Target: Copper chaperone CopZ MEKVKLNVKGMSCQHCVKAVESALEAIDGVSSVKVKLSSGTAVVLYDGAKTNVGALKAAINAQGYQAE
Starting antibody Fv, VH and VL, each numbered sequentially: VH: EVKLQESGPSLVKPSQTLSLTCSVTGDPNGFFRRSWIRQFPGNRLEYMGFVNVNGSTHYNPSLKSRISITRDTSKNQYYLDLNSVTTEDTAVYYCANHNTAYWGQGTTVTVSS VL: DIELTQSPATLSVTPGNSVSISCRASQSVPAIDDYDLLFWYQQKSHESPRLLIKYTDELDSGIPSRFSGSGSGTDFTLSINSVETEDLAVYFCQQKNGFIRTFGGGTKLEIK
Every structure and outcome here is computed by a prediction model; nothing was measured in the laboratory.

## Trial 1: VL position 33

Problem: What is the predicted effect on target binding of Asp33 to Ile in CDR-L1 of VL?

Solution: Neutral, so the starting design remains the parent. Asp33 forms a salt bridge with the target's Lys36 and also packs against its Val43. Ile33 gives up the charge pairing but keeps the Val43 contact. Perhaps the greasier side chain makes up at Val43 for what is lost at Lys36.

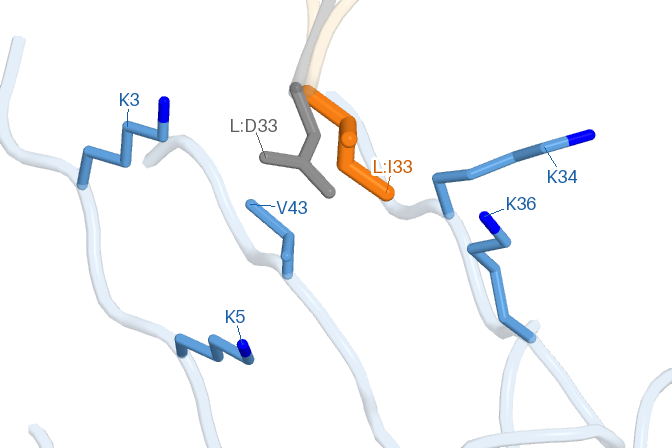
VL Asp33 to Ile, with the old side chain in gray, the new one in orange and target residues Lys3, Lys5, Lys34, Lys36 and Val43 in blue. These views use one predicted model apiece and draw its polar contacts as dashes; the text follows the consensus of the predictions, so the two can differ.

## Trial 2: VH position 33 and VL position 32

Problem: How should the variant with VH Arg33 to Met (CDR-H1) and VL Ile32 to Tyr (CDR-L1) be ranked against the parent in predicted binding?

Solution: Level with it, so the parent stays. VH Arg33 hydrogen-bonds to the backbone of the target's Glu25; Met33 instead packs against Glu25 and Ala26. VL Ile32 sits on Ser32, Val33, Lys34, Val43 and Leu45, and Tyr32 keeps only the last three of the target residues that matter here, Lys34, Val43 and Leu45. VL Lys96 also loses its hydrogen bonds to Ser31 and Ser32, while VL Tyr55 gains one to the backbone of Val33. Gains and losses plausibly cancel.

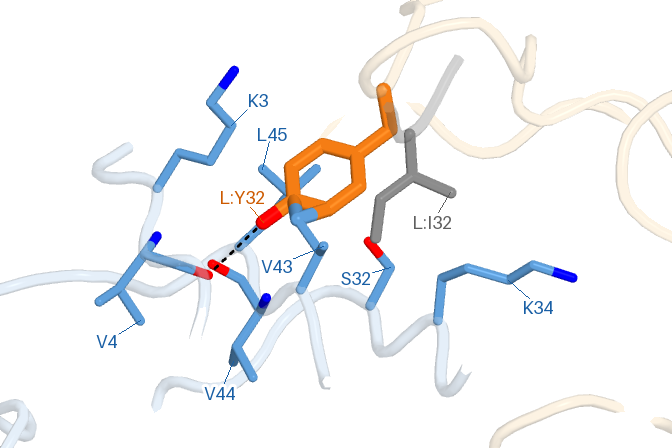
VL Ile32 to Tyr, shown with target residues Lys3, Val4, Ser32, Lys34, Val43, Val44 and Leu45.

## Trial 3: VH positions 27 and 33

Problem: Is there any predicted binding penalty from Asp27 to Asn together with Arg33 to Tyr, both in CDR-H1 of VH?

Solution: None, and no bonus either; the parent is unchanged. Position 27 has no steady target contact with either residue. Arg33 loses its hydrogen bond to the backbone of Glu25, and Tyr33 packs against the target's Ala26 instead. An aromatic ring can plausibly replace a polar contact with a nonpolar one here, at no net gain.

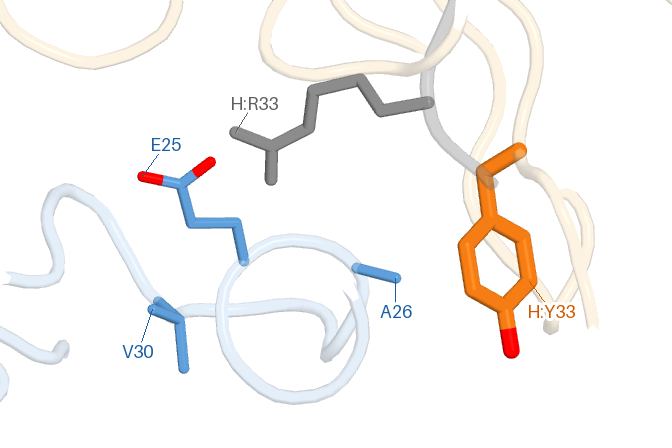
VH Arg33 to Tyr, shown with target residues Glu25, Ala26 and Val30.

## Trial 4: VH positions 52 and 102

Problem: Would Asn52 to Asp (CDR-H2) and Tyr102 to Phe (CDR-H3), both in VH, help or hurt the predicted interaction with the target?

Solution: Hurt, so the parent stays. In the parent, Asn52 only grazes the target's Glu25 and Tyr102 has no steady contact. With both changes, neither side chain is placed confidently, so the contacts cannot explain the drop. One possibility is that Asp52 brings a negative charge near the negative Glu25, but the trial does not separate the two changes.

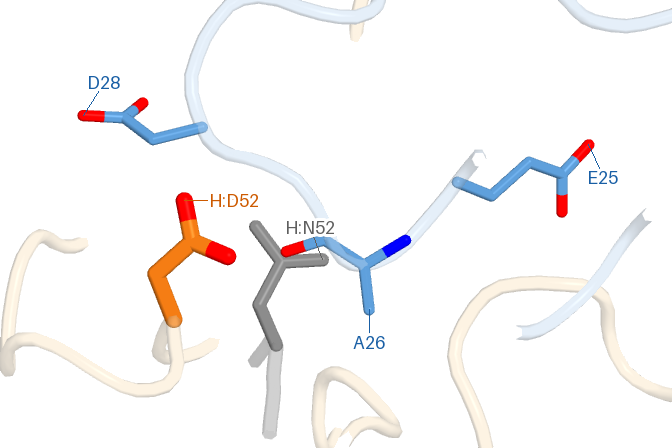
VH Asn52 to Asp, shown with target residues Glu25, Ala26 and Asp28.

## Trial 5: VH position 52 again

Problem: Quick sanity check on VH Asn52 to Ile in CDR-H2: a predicted gain, loss or wash?

Solution: Gain, and this variant becomes the parent. Where Asn52 only grazes Glu25, Ile52 packs against the target's Asp28, and the neighbouring VH Ser56 now reaches Asp28 too. In VL, Tyr55 gains a hydrogen bond to the backbone of Val33, while Lys96 loses one to Ser32. As this is a single change, the gain belongs to it; the likely reason is that a larger, nonpolar side chain fills this spot better.

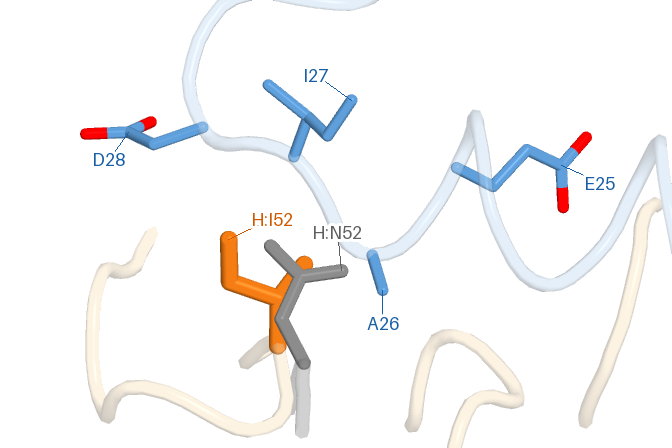
VH Asn52 to Ile, shown with target residues Glu25, Ala26, Ile27 and Asp28.

## Trial 6: VH position 53 and VL position 37

Problem: Does pairing VH Val53 to Phe (CDR-H2) with VL Leu37 to Asn (CDR-L1) compromise predicted recognition of the target?

Solution: Yes, it does, and the parent stays. Val53 lightly touches the target's Ala26, but Phe53 finds no steady contact. Leu37 lightly touches Ser32, and Asn37 hydrogen-bonds to it. Elsewhere, contacts from VH Ser56 to Asp28, VH Tyr102 to Lys18 and VL Tyr35 to Lys36 are lost. The new hydrogen bond apparently does not cover those losses, though which change causes them is unclear.

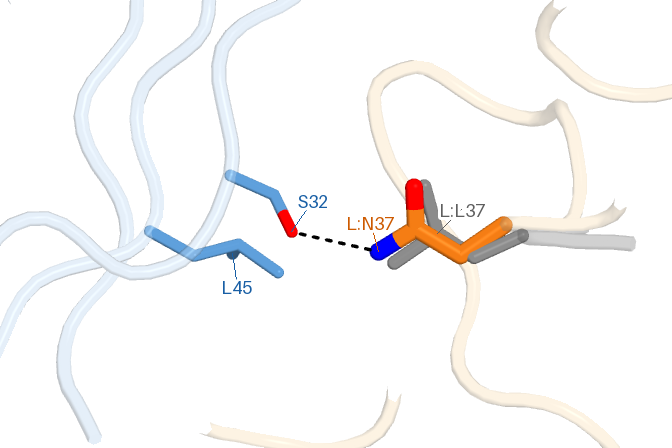
VL Leu37 to Asn, shown with target residues Ser32 and Leu45.

## Trial 7: VL position 35

Problem: How does Tyr35 to Lys, in CDR-L1 of VL, affect predicted binding?

Solution: Positively, and the variant becomes the parent. The contacts do not explain why. Tyr35 packs against the target's Lys34 and Lys36 and hydrogen-bonds to Lys36, whereas Lys35 keeps only the packing on Lys34. It also places a positive charge near two others, which would normally be unfavorable.

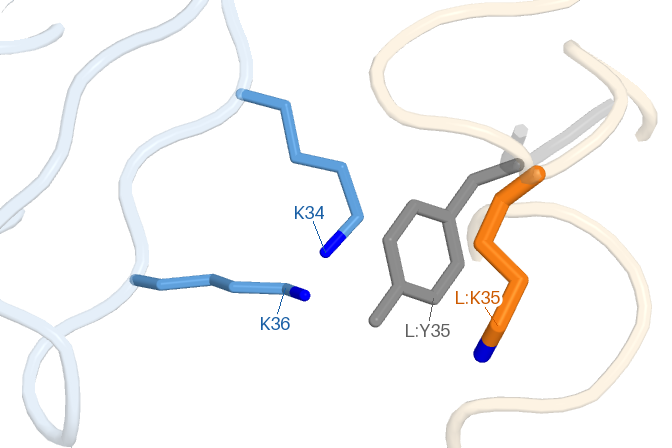
VL Tyr35 to Lys, shown with target residues Lys34 and Lys36.

## Trial 8: VL positions 98 and 99

Problem: Where does the variant with Gly98 to His and Phe99 to His, both in CDR-L3 of VL, rank against the parent in predicted binding?

Solution: Below it, so the parent stays. Phe99 packs against the target's Met1, Gly29, Val30 and Ser31; His99 holds only Ser31. His98 does pack against Met1, which Gly98 merely touches, and VL Lys96 gains hydrogen bonds at Ser31 and Ser32. Those gains seem not to repay the loss of a large nonpolar ring, though the two changes are not separated.

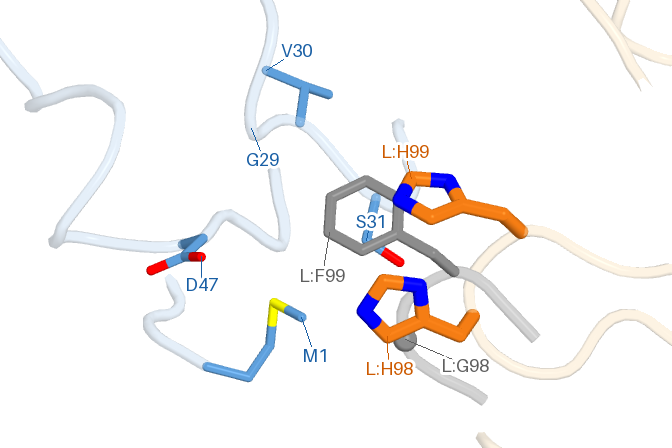
VL Gly98 to His and Phe99 to His, shown with target residues Met1, Gly29, Val30, Ser31 and Asp47.

## Trial 9: VH position 32 and VL position 55

Problem: Do VH Phe32 to Gln (CDR-H1) and VL Tyr55 to Leu (CDR-L2) carry any predicted binding penalty?

Solution: None; together they are a bonus, and the variant becomes the parent. Phe32 packs only against the target's Ser22, while Gln32 reaches Ser22, Glu25 and Ala26. Leu55 keeps the packing on Lys34 but drops Tyr55's hydrogen bond to the backbone of Val33. VH Arg33 and Ile52 also gain contacts. A polar side chain may suit the surface around Ser22 and Glu25, but the credit is shared.

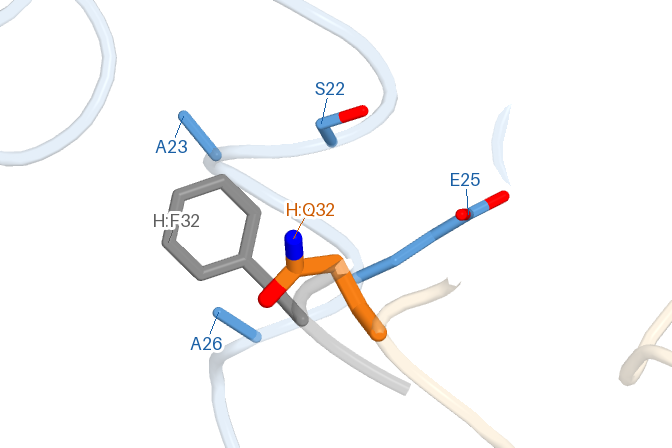
VH Phe32 to Gln, shown with target residues Ser22, Ala23, Glu25 and Ala26.

## Trial 10: VH position 32 again

Problem: Would Gln32 to Leu, in CDR-H1 of VH, help or hurt the predicted interaction with the target?

Solution: Hurt, and the parent keeps Gln32. Leu32 only grazes Ser22, losing Glu25 and Ala26. VH Phe31 moves onto Ser22, Ala23 and Ala26, but VH Ile52 loses Ala26 and VL Asp33 loses a salt bridge with Lys5. Nothing else changes in the sequence, so Gln is favored over Leu here, probably because its polar side chain suits this partly polar patch.

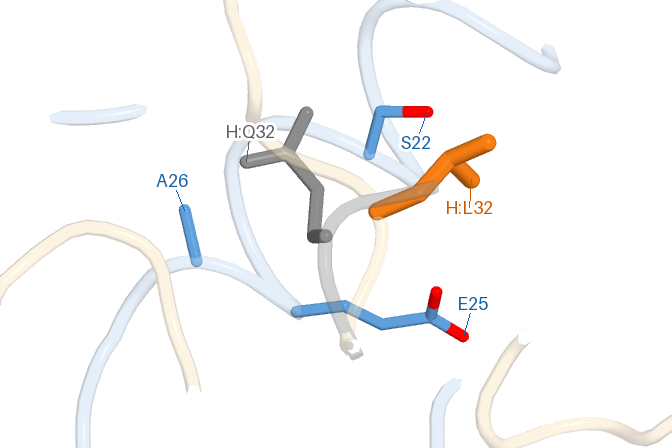
VH Gln32 to Leu, shown with target residues Ser22, Glu25 and Ala26.

## Trial 11: VH position 34 and VL position 35

Problem: Quick sanity check on VH Arg34 to Trp (CDR-H1) with VL Lys35 to Tyr (CDR-L1): predicted gain, loss or wash?

Solution: Gain, and the variant becomes the parent. Position 34 has no steady target contact before or after. Lys35 has none in this parent either, while the restored Tyr35 packs against the target's Lys34 and Lys36. Tyrosine also removes a positive charge from beside two lysines, a plausible benefit. Still, the trial does not show how much Trp34 contributes.

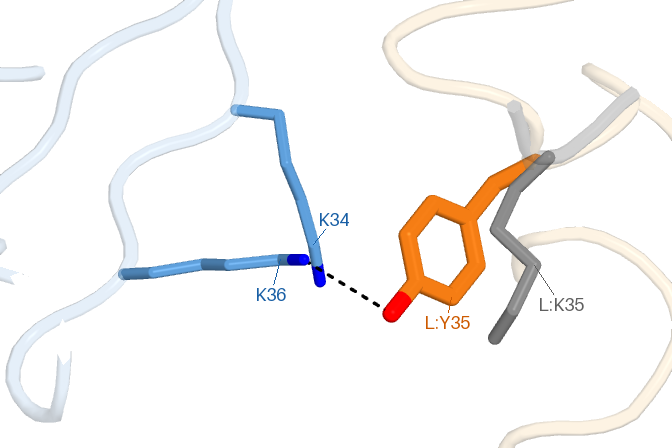
VL Lys35 to Tyr, shown with target residues Lys34 and Lys36.

## Trial 12: VH position 99 and VL position 57

Problem: Is predicted recognition of the target compromised by VH Asn99 to Ser (CDR-H3) and VL Asp57 to Ser (CDR-L2)?

Solution: No, it is unaffected, and the parent stays. None of these residues, old or new, makes a steady contact with the target. Small polar replacements away from the contact surface would be expected to matter little.

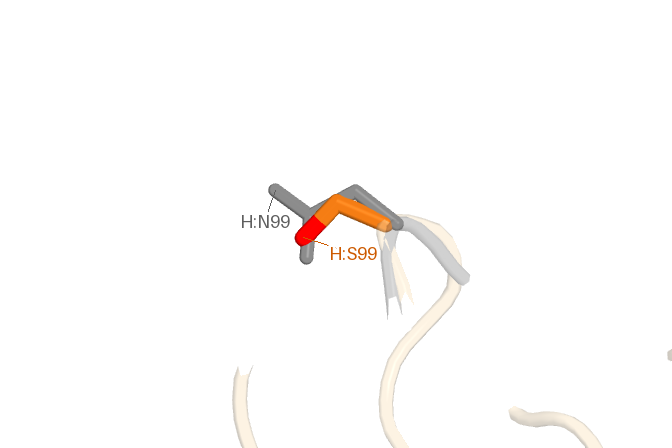
VH Asn99 to Ser, with no target residue close enough to be drawn.

## Trial 13: VH position 56 and VL position 99

Problem: What do VH Ser56 to Gln (CDR-H2) and VL Phe99 to Tyr (CDR-L3) do to predicted binding?

Solution: Harm, so the parent stays. Ser56 hydrogen-bonds to the target's Asp28 and packs against it; Gln56 only packs. Phe99 covers Met1, Gly29, Val30, Ser31 and Asp47. Tyr99 gains a hydrogen bond to the backbone of Gly29 but loses Val30 and Asp47, and the backbone hydrogen bond from VL Gly98 to Ser31 goes too. Lost contacts on both chains may add up.

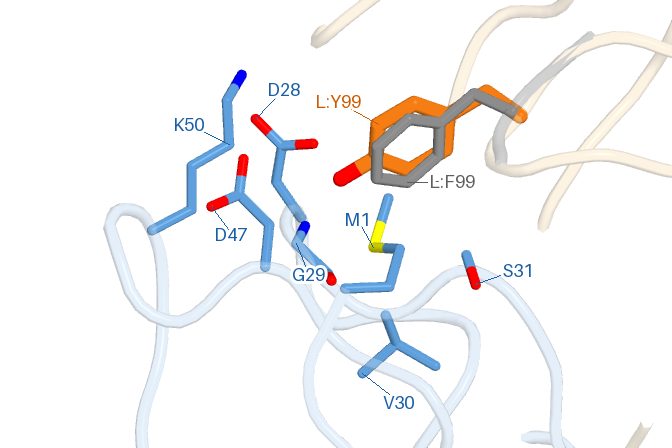
VL Phe99 to Tyr, shown with target residues Met1, Asp28, Gly29, Val30, Ser31, Asp47 and Lys50.

## Trial 14: VL positions 37 and 99

Problem: How does the variant with Leu37 to Lys (CDR-L1) and Phe99 to Val (CDR-L3), both in VL, rank against the parent in predicted binding?

Solution: Far below it, and the parent stays. Leu37 only grazes the target's Ser32 and Leu45, while Phe99 packs across five residues, from Met1 to Asp47. Neither new side chain is placed with confidence, so there are no new contacts to compare. Val is much smaller than Phe and could hardly cover the same area, but Lys37 may share the blame.

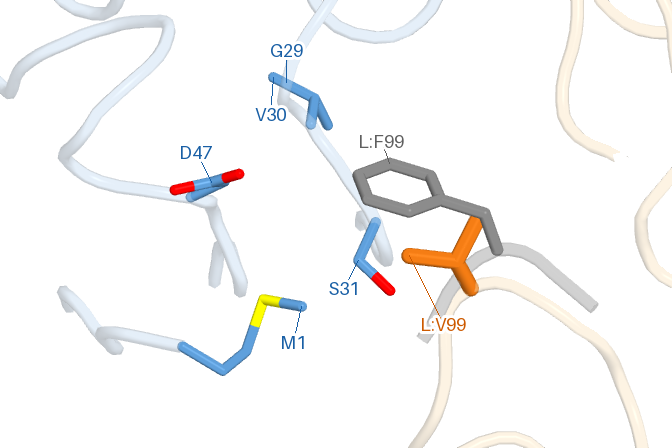
VL Phe99 to Val, shown with target residues Met1, Gly29, Val30, Ser31 and Asp47.

## Trial 15: position 33 in both chains

Problem: Any predicted binding penalty from VH Arg33 to Trp (CDR-H1) combined with VL Asp33 to Val (CDR-L1)?

Solution: Yes, a large one; the parent stays. Here VH Arg33 hydrogen-bonds to the backbone of the target's Glu25, Ile27 and Val30, and VL Asp33 forms salt bridges with Lys5 and Lys36. Neither replacement is placed confidently. Both changes remove a charged side chain with several polar contacts, which probably matters, but their shares cannot be told apart.

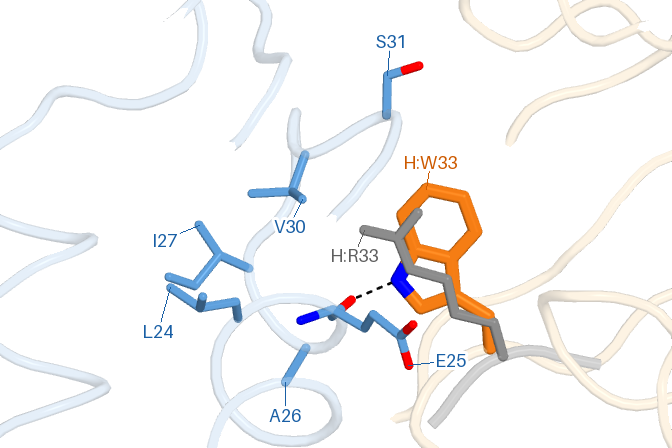
VH Arg33 to Trp, shown with target residues Leu24, Glu25, Ala26, Ile27, Val30 and Ser31.

## Trial 16: VH position 56 and VL position 33

Problem: Would VH Ser56 to Gly (CDR-H2) and VL Asp33 to Tyr (CDR-L1) help or hurt the predicted interaction?

Solution: Hurt, and the parent stays. Gly56 barely meets Asp28, losing the hydrogen bond Ser56 makes. Tyr33 packs against the target's Lys3, Val4, Lys5 and Val43 and hydrogen-bonds to the backbone of Lys5, but both salt bridges disappear. More contacts do not bring a better result here, perhaps because the lost charge pairing counts for more.

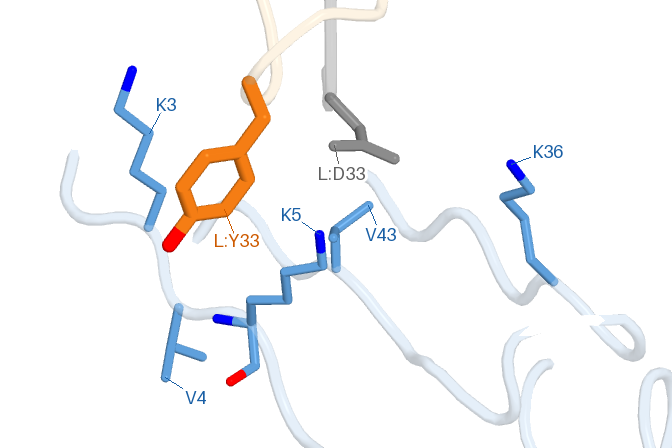
VL Asp33 to Tyr, shown with target residues Lys3, Val4, Lys5, Lys36 and Val43.

## The best design

The best design is the parent set in trial 11, predicted to be far better than the start. It carries Phe32 to Gln, Arg34 to Trp and Asn52 to Ile in VH, and Tyr55 to Leu in VL; VL position 35 is back to its original Tyr.

Final design, VH and VL: VH: EVKLQESGPSLVKPSQTLSLTCSVTGDPNGFQRWSWIRQFPGNRLEYMGFVIVNGSTHYNPSLKSRISITRDTSKNQYYLDLNSVTTEDTAVYYCANHNTAYWGQGTTVTVSS VL: DIELTQSPATLSVTPGNSVSISCRASQSVPAIDDYDLLFWYQQKSHESPRLLIKLTDELDSGIPSRFSGSGSGTDFTLSINSVETEDLAVYFCQQKNGFIRTFGGGTKLEIK

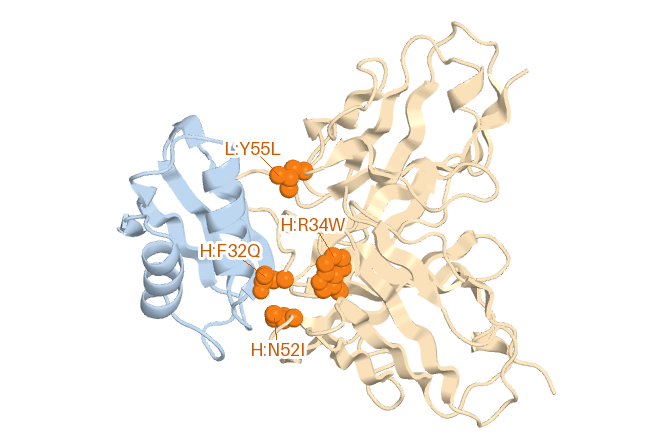
The whole final complex, with the target in pale blue, the binder in pale orange and the side chains that differ from the start as orange spheres.

## What this target wants from a binder

The predictions favor a large nonpolar ring at VL 99, over Met1, Gly29, Val30, Ser31 and Asp47: His, Tyr and Val all fare worse there, though each arrives with another change. They favor Ile at VH 52, against Ala26 and Asp28, and Gln rather than Leu at VH 32, beside Ser22, Glu25 and Ala26.

The target's lysines suit acidic partners. VL Asp33 pairs with Lys5 and Lys36, and VL Glu58, never changed, with Lys34. Replacing Asp33 is neutral early on but costly later, always in company. VH Arg33 follows the same pattern, so both are best kept in the final design. Ser at VH 56, which hydrogen-bonds to Asp28, also looks preferable to Gln or Gly, with the same doubt about partner changes.

VL 35 depends on its surroundings: Lys beats Tyr in one parent, and Tyr returns with a gain, alongside Trp34, in another. What to avoid, on these predictions, is shrinking or adding polarity to VL Phe99, stripping the charges at position 33 of either chain, and, more tentatively, putting Asp at VH 52 or a polar residue at VL 37.